Q: The target is a 2Fe-2S iron-sulfur cluster-binding protein from Burkholderiales.

Target sequence: MALPTRMTTFRIQIDGDAADIEADSETSLFAAMARAGVAWPVSCRNGTCRTCIARLRQGQVRYDIPWPGLSADEKEEGYCLPCVARPMADLVIARA

Starting minibinder: QPPYKIRYTSEKGNTYIVYMDRLGERYIINAVDAKTGILVMMLAFDLNGKIKSLEYRNEELKKNPPFSESEIRKFFEIAKRKFQ

A model of the two together, with the target as the first chain:
């Protein structure tokens, strides 16, 4: 068998920030931002308090918890919680 | 900009951390069981106090809600006072 394939990395673009942020599908947006030296608001880190809330302009995320602190309407409107969201595609995000 | 947080003991005697936020034309209320850290309710009001959405973690909580109608109204008044 060939060596394990590297996980796909996605680009994360923050509106108004030139930082080069990359993450695979197993890395939270917040962790990727921190690794790249980008400060982002956070408190609970478990998806409940909404301090980290962001707006997805482009791309999709998945959550590693069953019920993140976003309503169905908010998800449909493009809001996400970077502390518990993981990328499924290249993303463009903004502060909410 | 950051959510407002209160510690609240319900009429049923359970304690919650209740996060309150304003998102555009809505007040958002997320109630977390203080013992377990589990989110049990997500509630949104418009600015006039009409419920726009009310979600519970599971069917059991929906059938047997953690808060009375008056407690839900109290959350609106607290959020309204804090955010405008």

A: Every structure and binding outcome here is predicted rather than measured.

Q: Could you help me understand how E55Q affects the binder's recognition of the target?

A: Predicted recognition suffers. The binder's Glu55, on the fifth strand, rests against the target's Trp67 and Ser71 and hydrogen-bonds to the backbone of Ala72. Glutamine loses that bond and only grazes Trp67. The two side chains are nearly the same size, so the charged carboxylate, a stronger hydrogen-bond acceptor, is probably what matters. The starting design remains the reference.

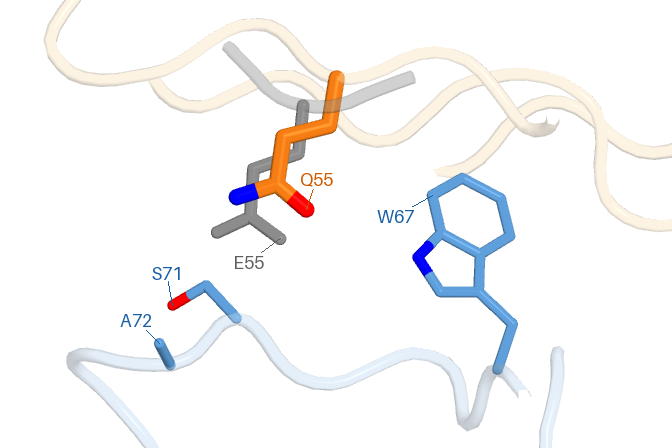
E55Q beside the target's Trp67, Ser71 and Ala72, with the old side chain in gray, the new one in orange and target residues in blue. Dashes in these pictures mark polar contacts in a single prediction; the discussion ignores those that don't recur across predictions.

Q: Quick sanity check on R26T: gain, loss, or wash?

A: A large predicted loss. Arg26, on the binder's third strand, forms a salt bridge with the target's helical Glu77. Threonine has neither the reach nor the charge to replace it. The mutant cannot be placed on the target with confidence, which suggests that this pairing is an anchor. Arg26 stays.

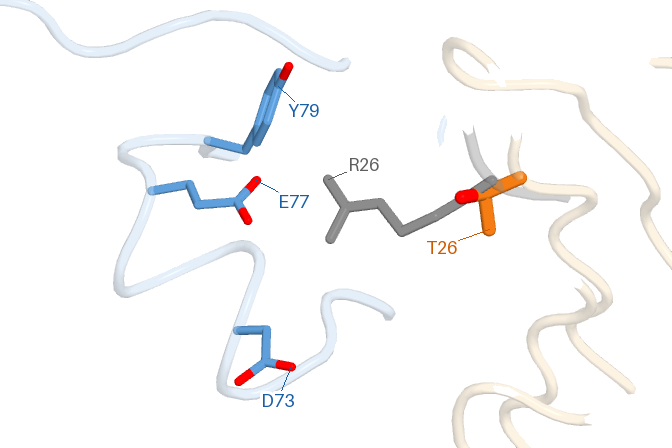
R26T with the target's Asp73, Glu77 and Tyr79.

Q: Does E55F sacrifice binding strength?

A: Yes, predicted strength falls sharply, and no reliable bound arrangement emerges. An aromatic ring might seem a good partner for the target's Trp67, but it cannot take over glutamate's hydrogen bond to the Ala72 backbone, and its bulk may crowd the site. Glu55 is kept.

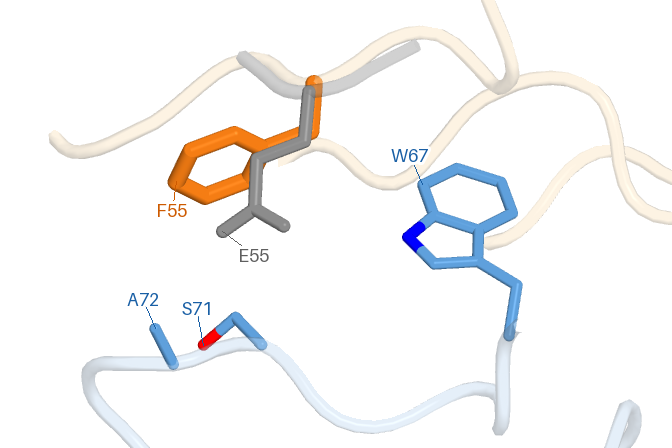
E55F with the target's Trp67, Ser71 and Ala72.

Q: Characterise the effect of T9V on binding to the target.

A: Neutral: modelled binding is about the same. Position 9 lies on the binder's first strand, and neither threonine nor the similarly shaped valine makes lasting contact with the target. The reference keeps Thr9.

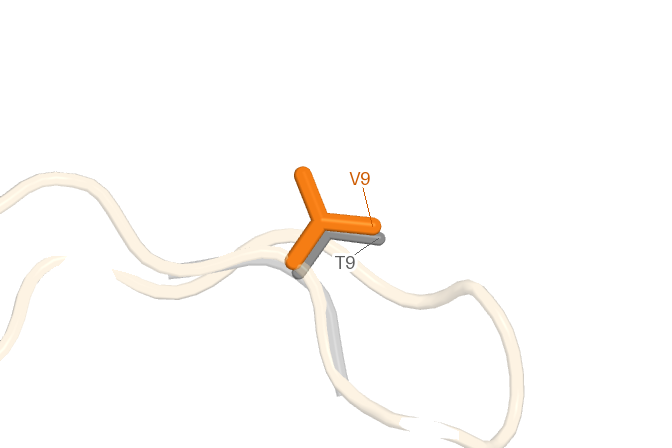
T9V, with no target residue near enough to be drawn.

Q: Say whether L23Q hurts or helps binding.

A: It hurts, according to the prediction. Leu23, on the binder's second strand, lies against the target's Glu74 and Tyr79. Glutamine still touches Tyr79 and makes hydrogen bonds to it and to the target's Arg50, but the Glu74 contact goes, and the binder's Pro3 comes away from Arg50. The new bonds may not repay the cost of taking a polar amide out of water at a spot that suits a nonpolar chain. Leucine remains.

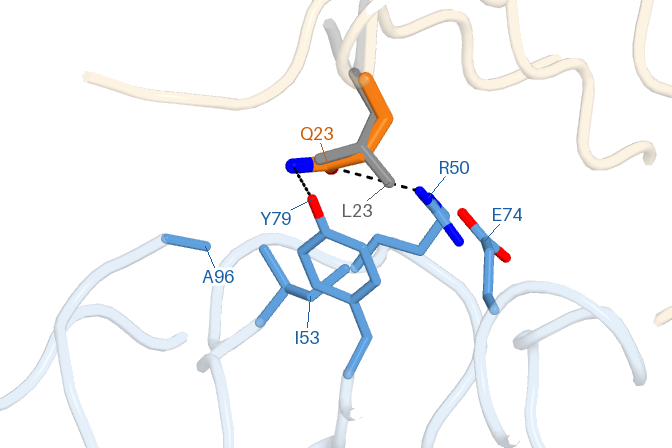
L23Q among the target's Arg50, Ile53, Glu74, Tyr79 and Ala96.

Q: Should D21S be avoided?

A: No, it boosts predicted binding. Asp21, on the binder's second strand, forms a salt bridge with the target's Arg50, whereas serine only brushes that residue. Elsewhere, the binder's Leu23 gains contact with the target's Ile53, and Pro3 loses its contact with Arg50. These changes do not clearly explain the gain, though an exposed salt bridge can be worth little once the water it displaces is accounted for. This mutant becomes the reference.

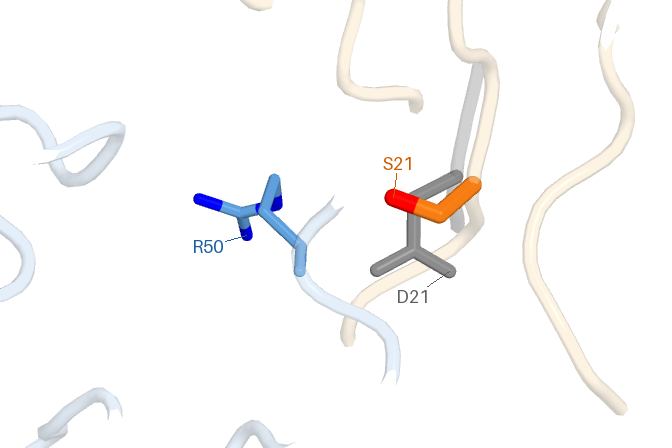
D21S next to the target's Arg50.

Q: What does N30W do to recognition of the target?

A: Predicted recognition suffers badly. Asn30, on the binder's third strand, hydrogen-bonds to the backbone of the target's Thr48 and Gly69, linking two loop segments. With tryptophan, the complex has no dependable predicted structure. The large ring probably cannot fit there or reproduce the bonds of the compact amide, so Asn30 is retained.

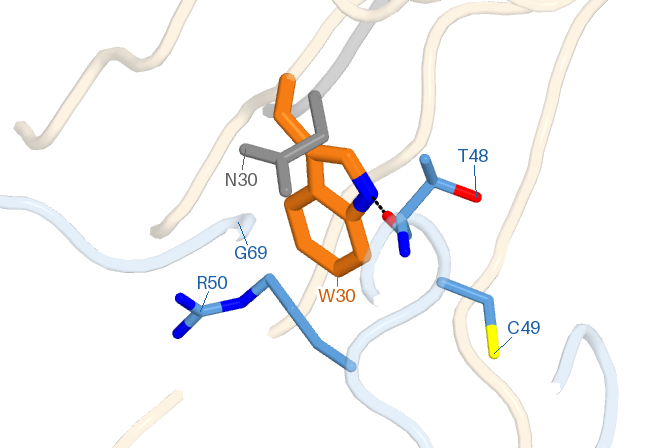
N30W with the target's Thr48, Cys49, Arg50 and Gly69.

Q: Is Y19F a gain, a loss, or a wash?

A: A wash in the predictions. Tyr19, on the binder's second strand, sits against the target's Cys49, and phenylalanine does likewise. The ring seems to supply the contact, with little help from the hydroxyl. The reference is unchanged.

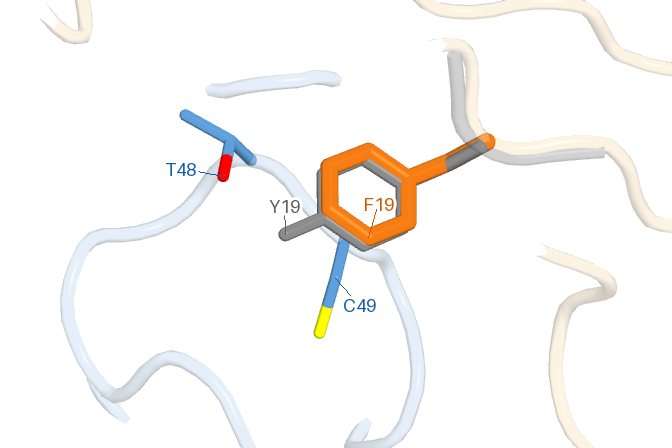
Y19F beside the target's Thr48 and Cys49.

Q: Does L23F cost any binding strength?

A: Yes, computed strength drops. In the reference, the binder's Leu23 touches the target's Ile53, Glu74 and Tyr79. Phenylalanine keeps Ile53 and Tyr79 and trades Glu74 for Ala96, while the salt bridge between the binder's Arg26 and the target's Glu77 disappears. The rigid ring may shift the binder enough to break a pairing that R26T already suggests is important. Leu23 stays.

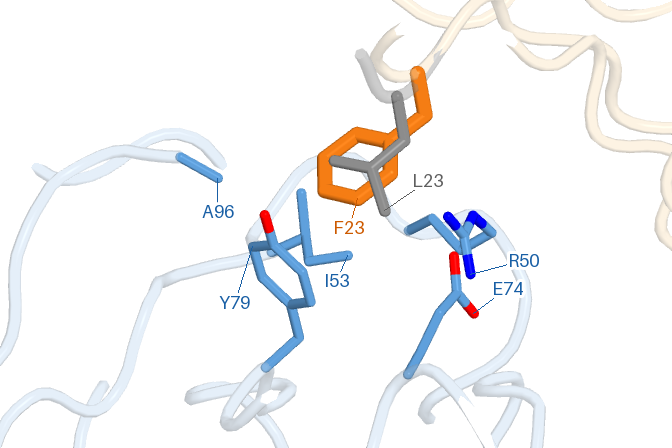
L23F among the target's Arg50, Ile53, Glu74, Tyr79 and Ala96.

Q: How would you characterise the effect of M42I?

A: Favourable: predicted binding improves. Met42, on the binder's fourth strand, lies along the target loop containing Trp67, Gly69 and Leu70. Isoleucine keeps those contacts and adds Ser71. Its branched side chain suits a strand and is less flexible, so it may offer the loop a firmer surface.

The rest of the interface adjusts too. The binder's Pro3 returns to the target's Arg50 and its Ile28 reaches Glu74, while its Leu23 leaves Ile53 and its Glu55 leaves Trp67. The reference now carries both D21S and M42I.

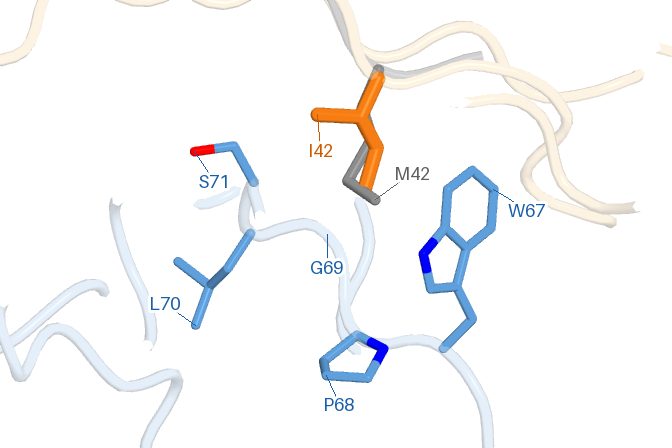
M42I along the target's Trp67, Pro68, Gly69, Leu70 and Ser71.

Q: Does I28E hurt or help?

A: It hurts predicted binding severely. Ile28, on the binder's third strand, touches the target's Arg50 and Glu74. Glutamate stays against Arg50 but forms no salt bridge with it, and brings a negative charge close to Glu74. That repulsion is the likeliest cause. In addition, the binder's Pro3 moves from Arg50 to the target's Ser43, and Asn30 comes against Arg50. The mutation is dropped.

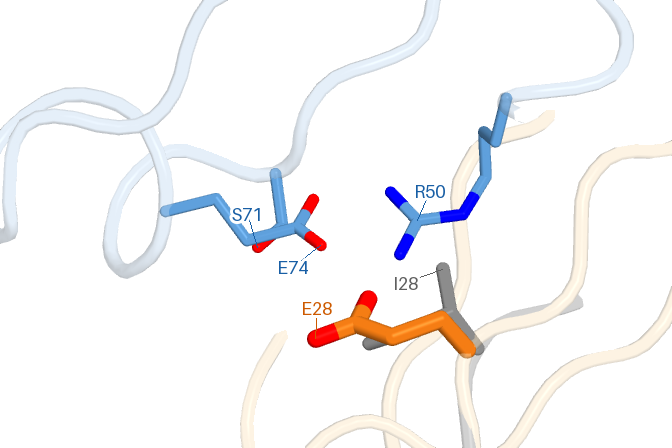
I28E with the target's Arg50, Ser71 and Glu74.

Q: Should I28S be avoided?

A: Not necessarily; it is predicted to be neutral. Serine replaces isoleucine's packing with hydrogen bonds to the target's Arg50 and Glu74, as a hydroxyl can both accept and donate. The binder's Asn30 gains a hydrogen bond to Arg50, while Ser21 loses one that it makes in the current reference. The binder's Leu23 and Arg26 also pick up contacts with the target's Ile53 and Glu74, respectively.

Since a polar residue is tolerated, the trouble with glutamate is probably its charge. With no clear gain, the reference keeps Ile28.

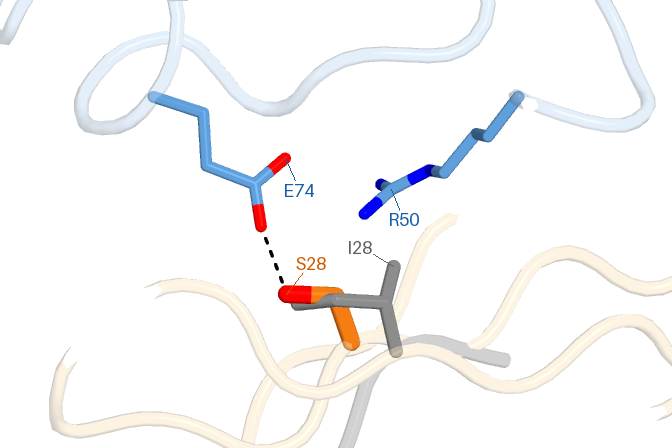
I28S with the target's Arg50 and Glu74.

Q: Help me understand how L23M affects recognition.

A: Predicted recognition looks essentially the same. The binder's Leu23 touches the target's Glu74 and Tyr79, whereas methionine touches Ile53 and Tyr79, so the Glu74 contact appears dispensable. Taken with the glutamine and phenylalanine mutants, this points to a preference for a nonpolar chain that is less bulky and rigid than a ring. Leucine is retained.

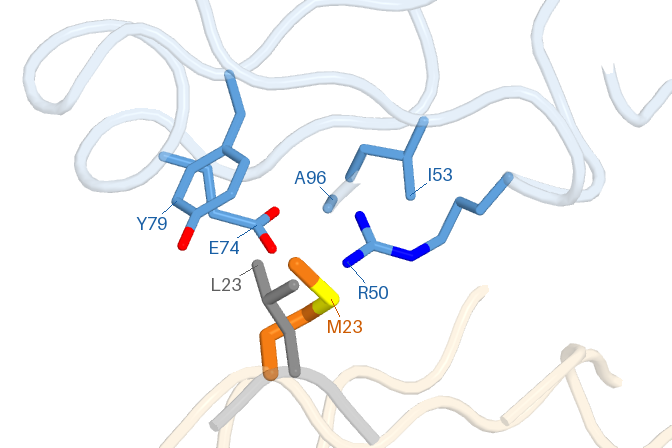
L23M among the target's Arg50, Ile53, Glu74, Tyr79 and Ala96.

Q: Quick check on N30G: gain, loss, or wash?

A: A heavy predicted loss. Glycine gives up asparagine's hydrogen bonds to the backbone of the target's Thr48 and Gly69 and holds no steady contact of its own. The binder's Glu55 regains Trp67, which does not compensate. Glycine may also loosen the strand, but since both enlarging and removing the side chain are so costly, the missing bonds are the simplest shared explanation. Asn30 stays.

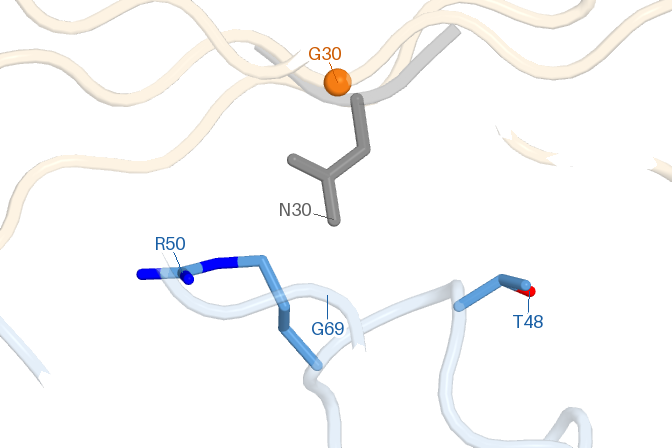
N30G with the target's Thr48, Arg50 and Gly69.

Q: Does Y19H sacrifice binding strength?

A: No, modelled strength is preserved. The binder's Tyr19 now touches the target's Thr48 as well as Cys49, and the smaller histidine keeps only Cys49. All three rings tried here reach that cysteine, which may be all this position needs. Tyrosine stays in the reference.

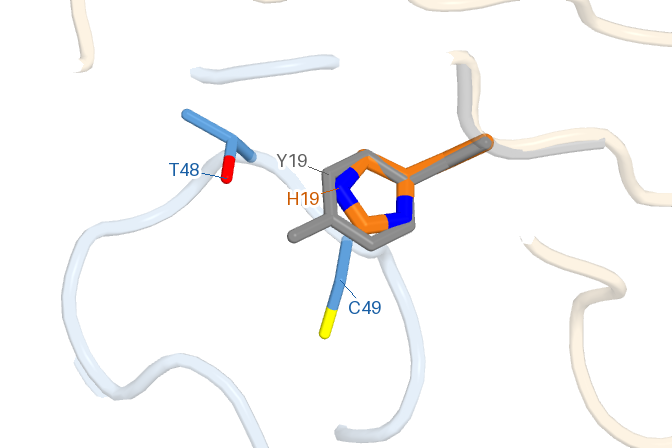
Y19H beside the target's Thr48 and Cys49.

Q: Characterise the effect of Y56R on binding.

A: Neutral: expected binding is essentially unaltered. On the binder's fifth strand, tyrosine and arginine alike only skim the target's Trp67. The neighbouring Glu55 regains contact with Trp67, without evident benefit. Position 56 seems peripheral, and the mutation is not carried forward.

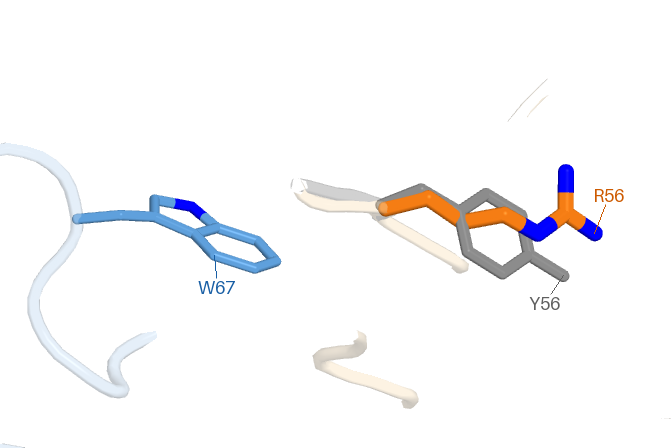
Y56R near the target's Trp67.

Q: Which design is best overall?

A: The one carrying D21S and M42I. It is predicted to bind far better than the starting design, and its interface is modelled with confidence.

Final sequence: QPPYKIRYTSEKGNTYIVYMSRLGERYIINAVDAKTGILVMILAFDLNGKIKSLEYRNEELKKNPPFSESEIRKFFEIAKRKFQ

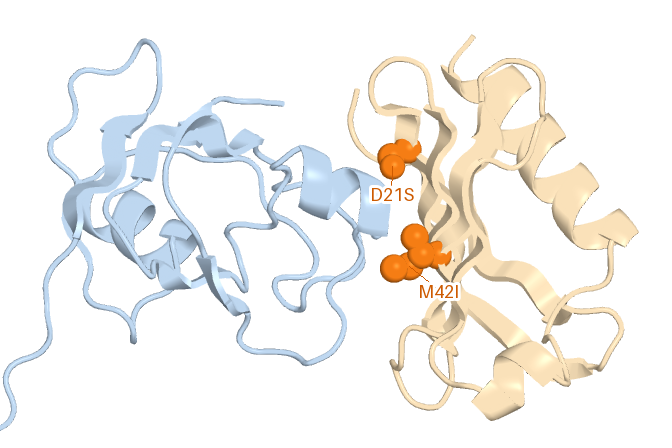
The whole final complex, with the target in pale blue, the binder in pale orange and the side chains that differ from the start as orange spheres.

Q: What does this target want from a binder?

A: The predictions favour three polar anchors on the binder's strands: Arg26 paired with the target's Glu77, Asn30 bonded to the backbone of Thr48 and Gly69, and Glu55 bonded to the backbone of Ala72. Every replacement tried at these positions weakens predicted binding.

Around them, the predictions favour isoleucine over methionine at binder position 42, against the target loop from Trp67 to Ser71, and leucine or methionine at 23, against Tyr79. Near the target's Arg50, they prefer serine to aspartate at 21 and accept either isoleucine or serine at 28. Tyrosine, phenylalanine and histidine all serve at 19, and positions 9 and 56 tolerate the swaps tried. The binder's Pro3, Val32, Leu39 and Arg57 also touch the target, but their preferences are untested.

The predictions argue against a negative charge at 28 beside the target's Glu74, glutamine or a bulky ring at 23, and any change that costs one of the three anchors.